# Designing a minibinder for a Vibrio DUF3010 family protein

Target sequence: MNWMLNNIQKENYKGRKMKVCGIEIKGNDAVVCFLQKEGESTVIIPSVKNKISVGKTGSAYDIRAFQDEFEQLMRTHGSITAIIKERQTKGKFAGGAMSFKIESAIQLIRSIDVHTVSIHQIKKCNQAVSPTVKFQNTDLKQYQEQAYVVANYGLFGDL

Starting binder: SEERKKLEKKAEYYRRKMAELIEEIPQVKSEYEATYEELKALLKAGDPSNEAEIRKDIKELMILAELIEIDFQELEEAYEELREAEEKLAQ

Predicted complex (target, then binder):
Amino acid sequence: MNWMLNNIQKENYKGRKMKVCGIEIKGNDAVVCFLQKEGESTVIIPSVKNKISVGKTGSAYDIRAFQDEFEQLMRTHGSITAIIKERQTKGKFAGGAMSFKIESAIQLIRSIDVHTVSIHQIKKCNQAVSPTVKFQNTDLKQYQEQAYVVANYGLFGDL
Amino acid sequence: SEERKKLEKKAEYYRRKMAELIEEIPQVKSEYEATYEELKALLKAGDPSNEAEIRKDIKELMILAELIEIDFQELEEAYEELREAEEKLAQ
């Protein structure tokens, strides 16, 4: 009995629409793109903001203001899943300190599920399941391309 | 014309894409080389306590090699798309 109920719940969950936020962190900015799955197609959800910036000082106040603003953006668009493009922590090409503070602020938002995904995972997923609309044919800003492909991973990739 | 504008936008997109890949590939190669040197050092040390890190490095090298391959596949596609768009614009 209980395994049957669990299986029915799993099948219903698989059939639900899913709405995700793809994130690329660049310097002081979290660049976002919201995608929704409709059947096997992807639909871009217009966002009231394409990026959220942390105040230049990076004080506790600035980081909390960023976190609150990010949480409100997720709530506004009805998304509980956020996917961050992974960056290197060491070496010549490592991300800057502020970028990891921004990442941490997002990860600490209790109302959402946050995942970090490698470039390799994103590229493999996008080779297998491309977005319905090629990026160059979207109305997204040029700087949103990575957030777009990350969001596509959020819809179709392993979390 | 509207068709010409679409072709110009497509060409600009793939020029940018190629430029991005040209910048990315050396970064992935650098990470591969650094990880390979780390693996060599761990193997030379011969310390059994390093087994987990050795296994991690081997897996990472496999992932980086596949990423380089994917980047070259994307570069080839971008080149072909750009060449096609530029050919049509020249007509």

Every structure and every effect on binding described here comes from computer prediction, not from measurement.

## A19D, K44A and A85I

Binder residues A19 and K44 (helix 1) and A85 (helix 2) make no lasting contact with the target. Are these mutations predicted to be harmful or helpful?

Neither, apparently. The replacements also stay clear of the target, which probably explains it. The starting design remains the incumbent, the best so far and the parent of each new variant.

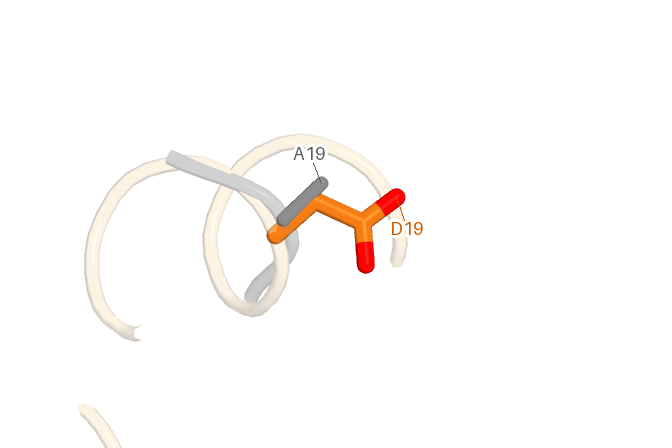
A19D has no target residue near enough to draw; close-ups show old side chains in gray, new ones in orange and target residues in blue. Each close-up shows one of several predicted models, with close polar atoms joined by dashes; a bond that most other predictions lack is treated as absent in the text.

## R16E, S30E and L67F

In helix 1, R16 rests against target Q142 and S30 against target F93. In helix 2, L67 nestles among target I119, H120 and K123. What do these mutations do to predicted affinity?

They lower it sharply, leaving no reliable binding arrangement. Phenylalanine may crowd the leucine's site, though the added acids could also be responsible.

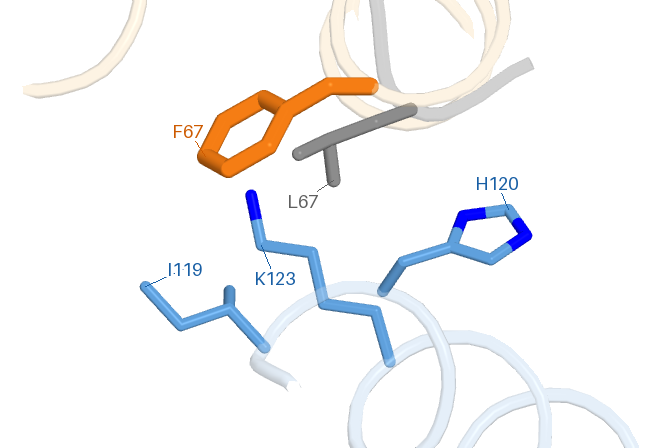
L67F with target I119, H120 and K123.

## R16D and Q27Y

R16 touches target Q142, and Q27, further along helix 1, lies against target F93. Which is predicted to bind more tightly, this variant or the incumbent?

Neither; they look equivalent, so the incumbent stays. Y27 keeps the F93 contact, while D16 only grazes Q142. Binder E23 and E81 gain salt bridges to target K92 and K134, and L67 loses target I119. Arginine seems dispensable at position 16.

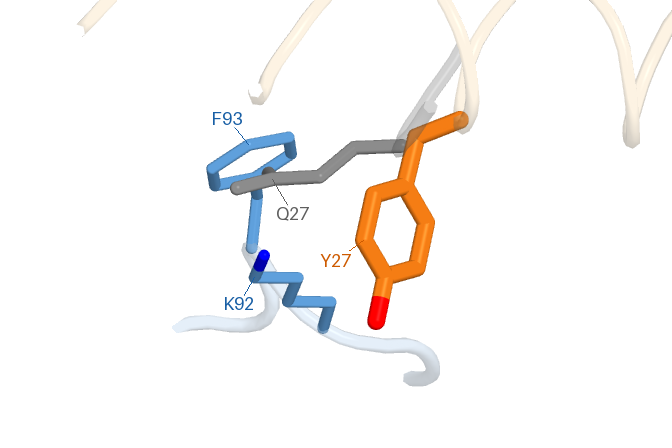
Q27Y with target K92 and F93.

## E31D

E31, in helix 1, hydrogen-bonds to Q88 in a target loop. Is shortening it predicted to be harmful or helpful?

Neither, apparently, and the mutation is not kept. Aspartate no longer reaches the target, suggesting that the hydrogen bond contributes little.

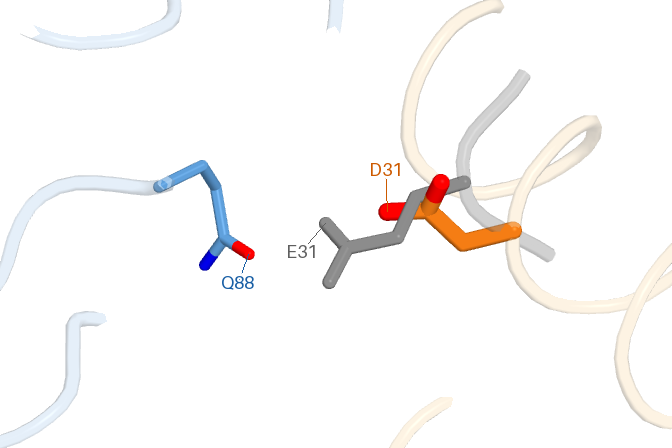
E31D with target Q88.

## E31Y and E66D

E31 bonds to target Q88. E66, in helix 2, lies against target H120 and K124, hydrogen-bonding to the first and forming a salt bridge with the second. What does this pair do to predicted affinity?

It raises it, and the variant becomes the incumbent. Y31 leans on Q88, and D66 keeps both polar links, though binder Y13 loses target F135. The ring may cover the loop better, or the shorter acid may hold its partners with less flexibility; their effects cannot be separated.

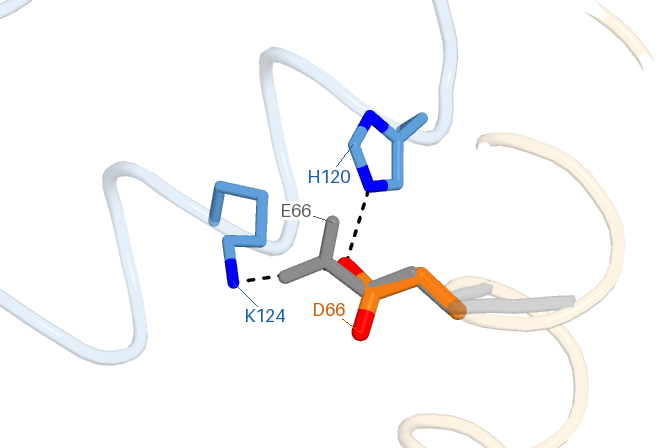
E66D with target H120 and K124.

## R16G, L67Q and E74K

R16 hydrogen-bonds to target Q142, L67 sits among target I119, H120 and K123, and E74, in helix 2, forms a salt bridge with K123. Which is predicted to bind more tightly, variant or incumbent?

The incumbent, by far. The variant finds no convincing placement. Each mutation could hurt: glycine weakens helices, glutamine makes a nonpolar contact polar, and lysine would repel K123.

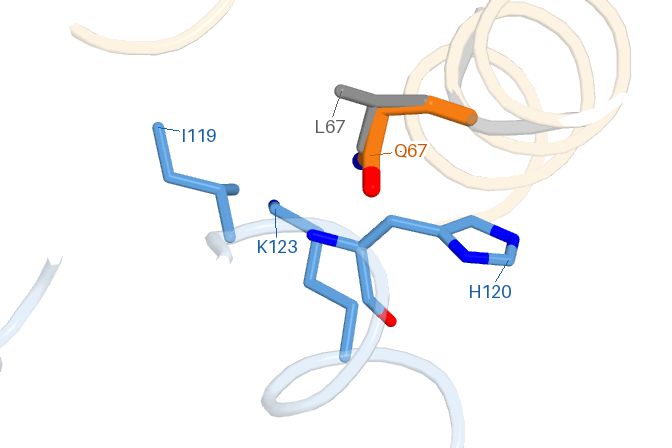
L67Q, with the variant laid onto the earlier design's pose, beside target I119, H120 and K123.

## K10D

K10, early in helix 1, has no consistent target partner. Is reversing its charge predicted to be harmful or helpful?

Helpful, apparently, and this variant takes over as incumbent. D10 gains a hydrogen bond to target Q136. The gain belongs to this mutation alone, plausibly because a carboxylate is a good acceptor for glutamine's amide.

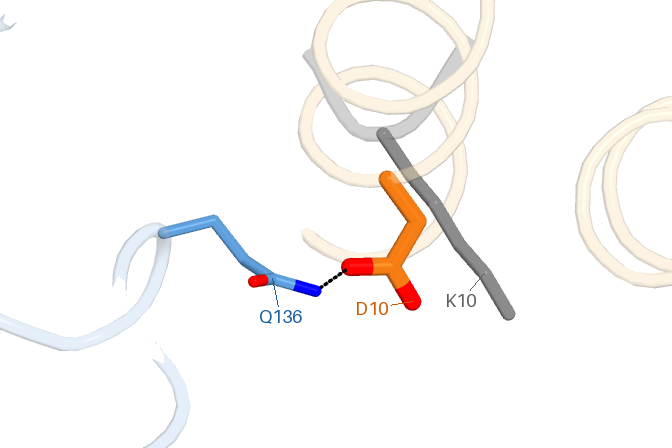
K10D with target Q136.

## D66N, L67A and E74D

Along helix 2, D66 engages target H120 and K124, L67 touches target I119, H120 and K123, and E74 pairs with K123. What do these mutations do to predicted affinity?

They lower it greatly, and no dependable complex emerges. Asparagine removes a charge, alanine removes nonpolar bulk, and aspartate shortens the reach toward K123. Together they probably undermine this helix's grip.

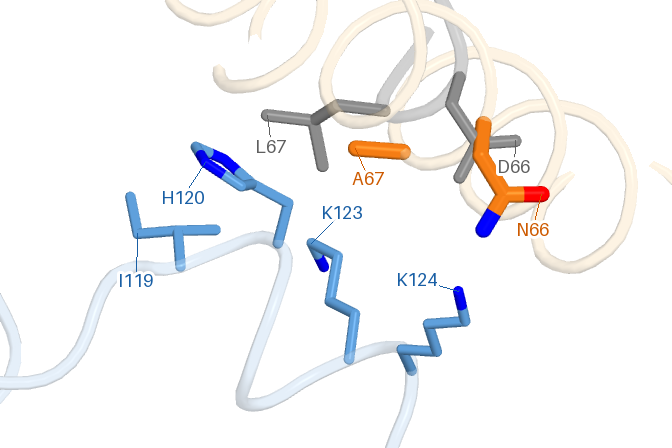
L67A and D66N with target I119, H120, K123 and K124.

## P26D and Q73D

P26, in helix 1, brushes target F93, while Q73, in helix 2, hydrogen-bonds to target Q127. Which is predicted to bind more tightly, variant or incumbent?

Neither; they look alike, and the incumbent stays. D26 remains marginal and D73 loses Q127. Binder Y14 replaces D10 in bonding to target Q136, and I70 loses target K124. New contacts from Q27's backbone to target Q88 and from Y31 to target K90 may compensate.

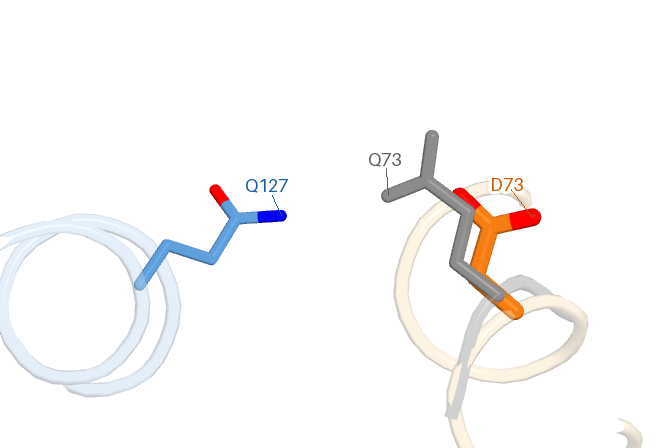
Q73D with target Q127.

## E12K, M62P and D71T

E12 (helix 1) and M62 (helix 2) have no regular target contact, whereas D71 (helix 2) forms a salt bridge with target K123. Are these mutations predicted to be harmful or helpful?

Helpful, apparently, and all three enter the incumbent. The mutated residues' contacts do not explain why: K12 and P62 stay off the target, and T71 only skims K123. Elsewhere, Q27's backbone bonds to target Q88, Y31 reaches target K90, and binder E38 forms a salt bridge with K90. Proline, which tends to bend helices, might shift the binder toward this loop, but no variant isolates it.

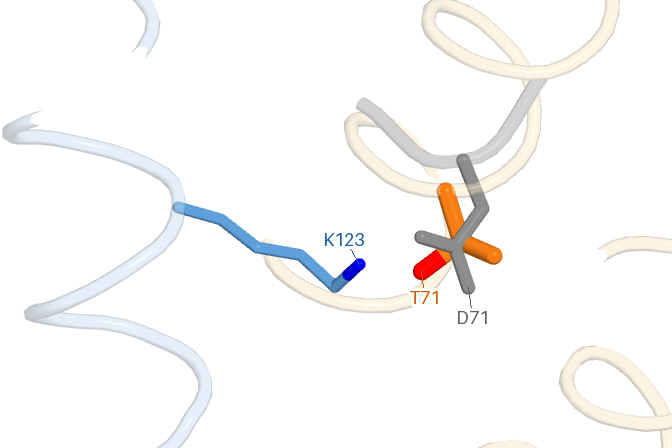
D71T with target K123.

## Q27F and E74R

Q27 touches target F93 and bonds through its backbone to target Q88. E74 pairs with target K123. What do these mutations do to predicted affinity?

They lower it steeply. F27 preserves both contacts. R74 trades the salt bridge for a bond to K123's backbone and contact with target V129, while Q73 loses target Q127. Since an aromatic ring was tolerated at position 27 earlier, the charge reversal is the likelier cause.

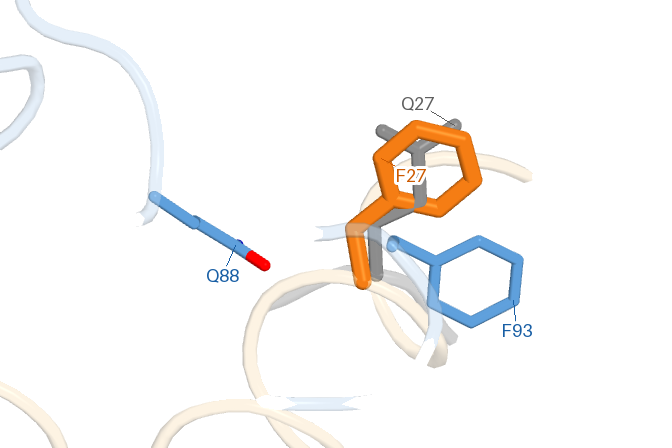
Q27F with target Q88 and F93.

## K9R and V28A

In helix 1, K9 lies against target Q136 and V28 just reaches target Q88. Which is predicted to bind more tightly, variant or incumbent?

Neither has the edge, so the incumbent stays. A28 remains peripheral, while R9 adds hydrogen bonds to target N137 and the backbone of Q136. Such bonds may merely replace ones made with water.

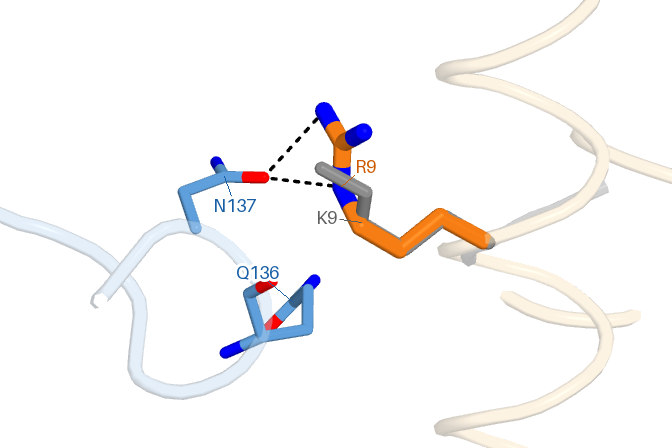
K9R with target Q136 and N137.

## Y31Q, T71E and E74M

Y31 covers target Q88 and K90, T71 skims target K123, and E74 forms a salt bridge with that lysine. Are these mutations predicted to be harmful or helpful?

Very harmful, apparently. Q31 bonds to Q88 but misses K90. E71 pairs with K123, which M74 hardly reaches. Also lost are Q27's backbone bond to Q88, binder D57's salt bridge to K90 and I70's contact with K123. An acid at 71 seems unable to offset the combined losses.

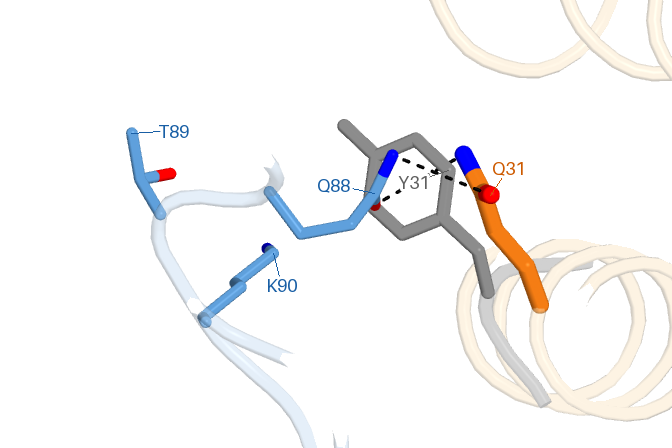
Y31Q with target Q88, T89 and K90.

## D10E

D10 hydrogen-bonds to target Q136. What does lengthening it do to predicted affinity?

Nothing meaningful; affinity holds steady and D10 stays. E10 keeps the bond and lies against Q136, while K9 loses that residue and Y13 loses target F135. The carboxylate seems to matter more than its reach.

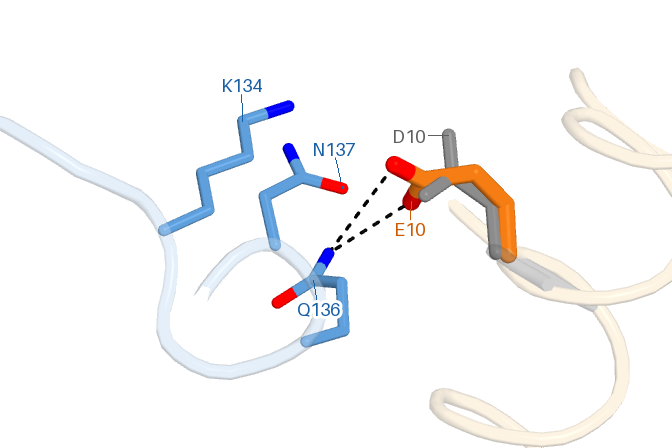
D10E with target K134, Q136 and N137.

## K9M, L67Y and E74S

K9 touches target Q136, L67 sits among target I119, H120 and K123, and E74 pairs with K123. Which is predicted to bind more tightly, variant or incumbent?

The incumbent, by a wide margin. M9 only brushes target Q136 and N137, and Y13 loses target F135. Y67 keeps leucine's neighbors, but S74 cannot form a salt bridge. The missing acid is a likely cause, though tyrosine may also fit poorly.

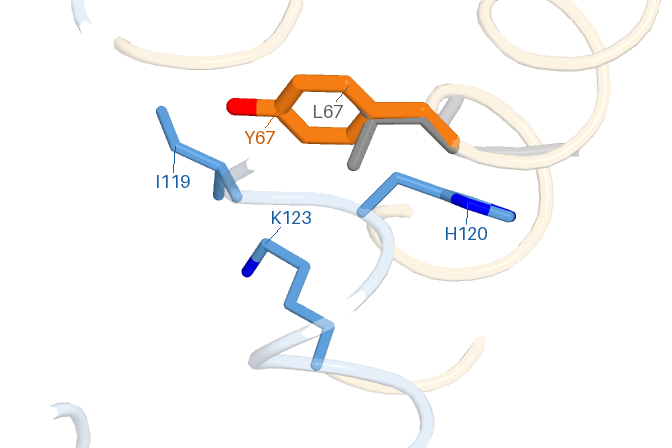
L67Y with target I119, H120 and K123.

## K9A, Y13E and D66N

K9 touches target Q136. Y13, in helix 1, lies across target F135, Q136 and E145, hydrogen-bonding to E145. D66 engages target H120 and K124. Are these mutations predicted to be harmful or helpful?

Badly harmful, apparently. The binder docks differently, with A9 and E13 off the target and N66 bonding to target R75 and the backbone of S111. Swapping a ring for an acid beside E145 while neutralizing K124's partner probably loosens both helices' hold.

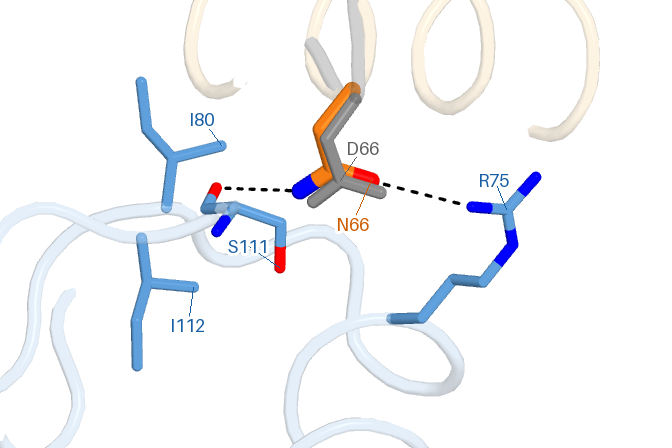
D66N, with the old binder laid onto the new pose, beside target R75, I80, S111 and I112.

## R16K and I70Y

R16 touches target Q142, and I70, in helix 2, fits against target K123, K124 and Q127. What do these mutations do to predicted affinity?

They lower it substantially. K16 hydrogen-bonds to Q142, and Y70 adds target H120 to isoleucine's neighbors. However, Q27's backbone loses target Q88, and Y31 and E38 lose target K90. Position 16 tolerated aspartate earlier, so the bulky tyrosine is the stronger suspect, perhaps levering the binder off the loop.

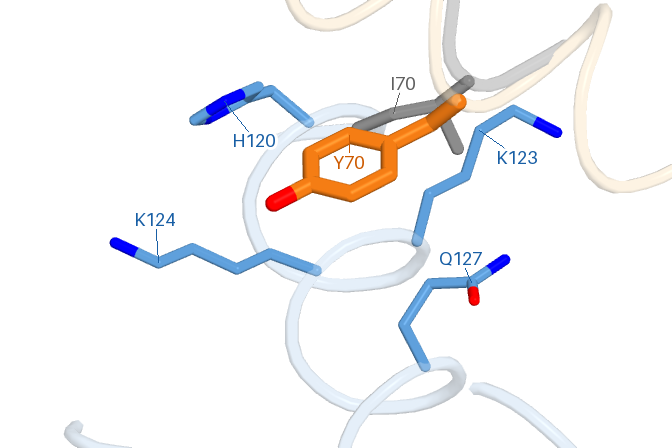
I70Y with target H120, K123, K124 and Q127.

## The best design

The best design carries K10D, E12K, E31Y, M62P, E66D and D71T. It has a confidently modelled interface and is predicted to bind far better than the starting binder.

Its sequence: SEERKKLEKDAKYYRRKMAELIEEIPQVKSYYEATYEELKALLKAGDPSNEAEIRKDIKELPILADLIEITFQELEEAYEELREAEEKLAQ

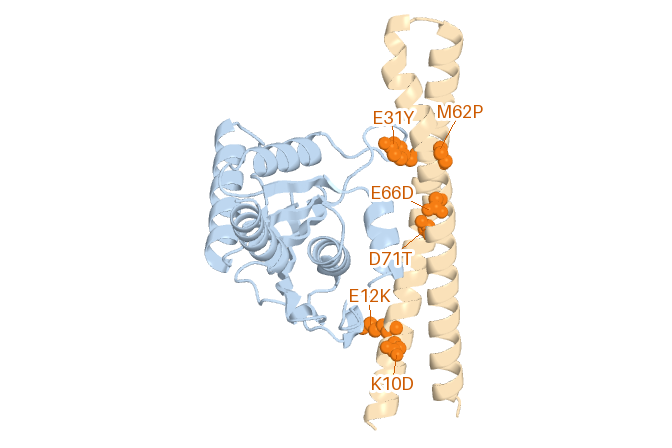
The final complex, with the target pale blue, the binder pale orange and side chains that differ from the start as orange spheres.

## What this target wants

Against the target helix running from I119 to Q127, the predictions favor medium-sized aliphatic side chains flanked by acids. Binder L67 and I70 supply the nonpolar contact, D66 meets target H120 and K124, and E74 pairs with target K123. Every variant altering L67, I70 or E74, or neutralizing D66, fares far worse, although each carries other mutations too.

On helix 1, the predictions favor an acid at position 10 for target Q136, with Y13 retained against target F135, Q136 and E145. At the target's Q88–F93 loop, they favor a design with Y31 covering Q88 and K90, and E38 and D57 pairing with K90. Binder positions 16, 27, 71 and 73 appear more forgiving.

The modelling argues against aromatic bulk at 67 or 70, a positive or neutral residue at 74, and an acid at 13. Extra contacts alone do not assure tighter predicted binding.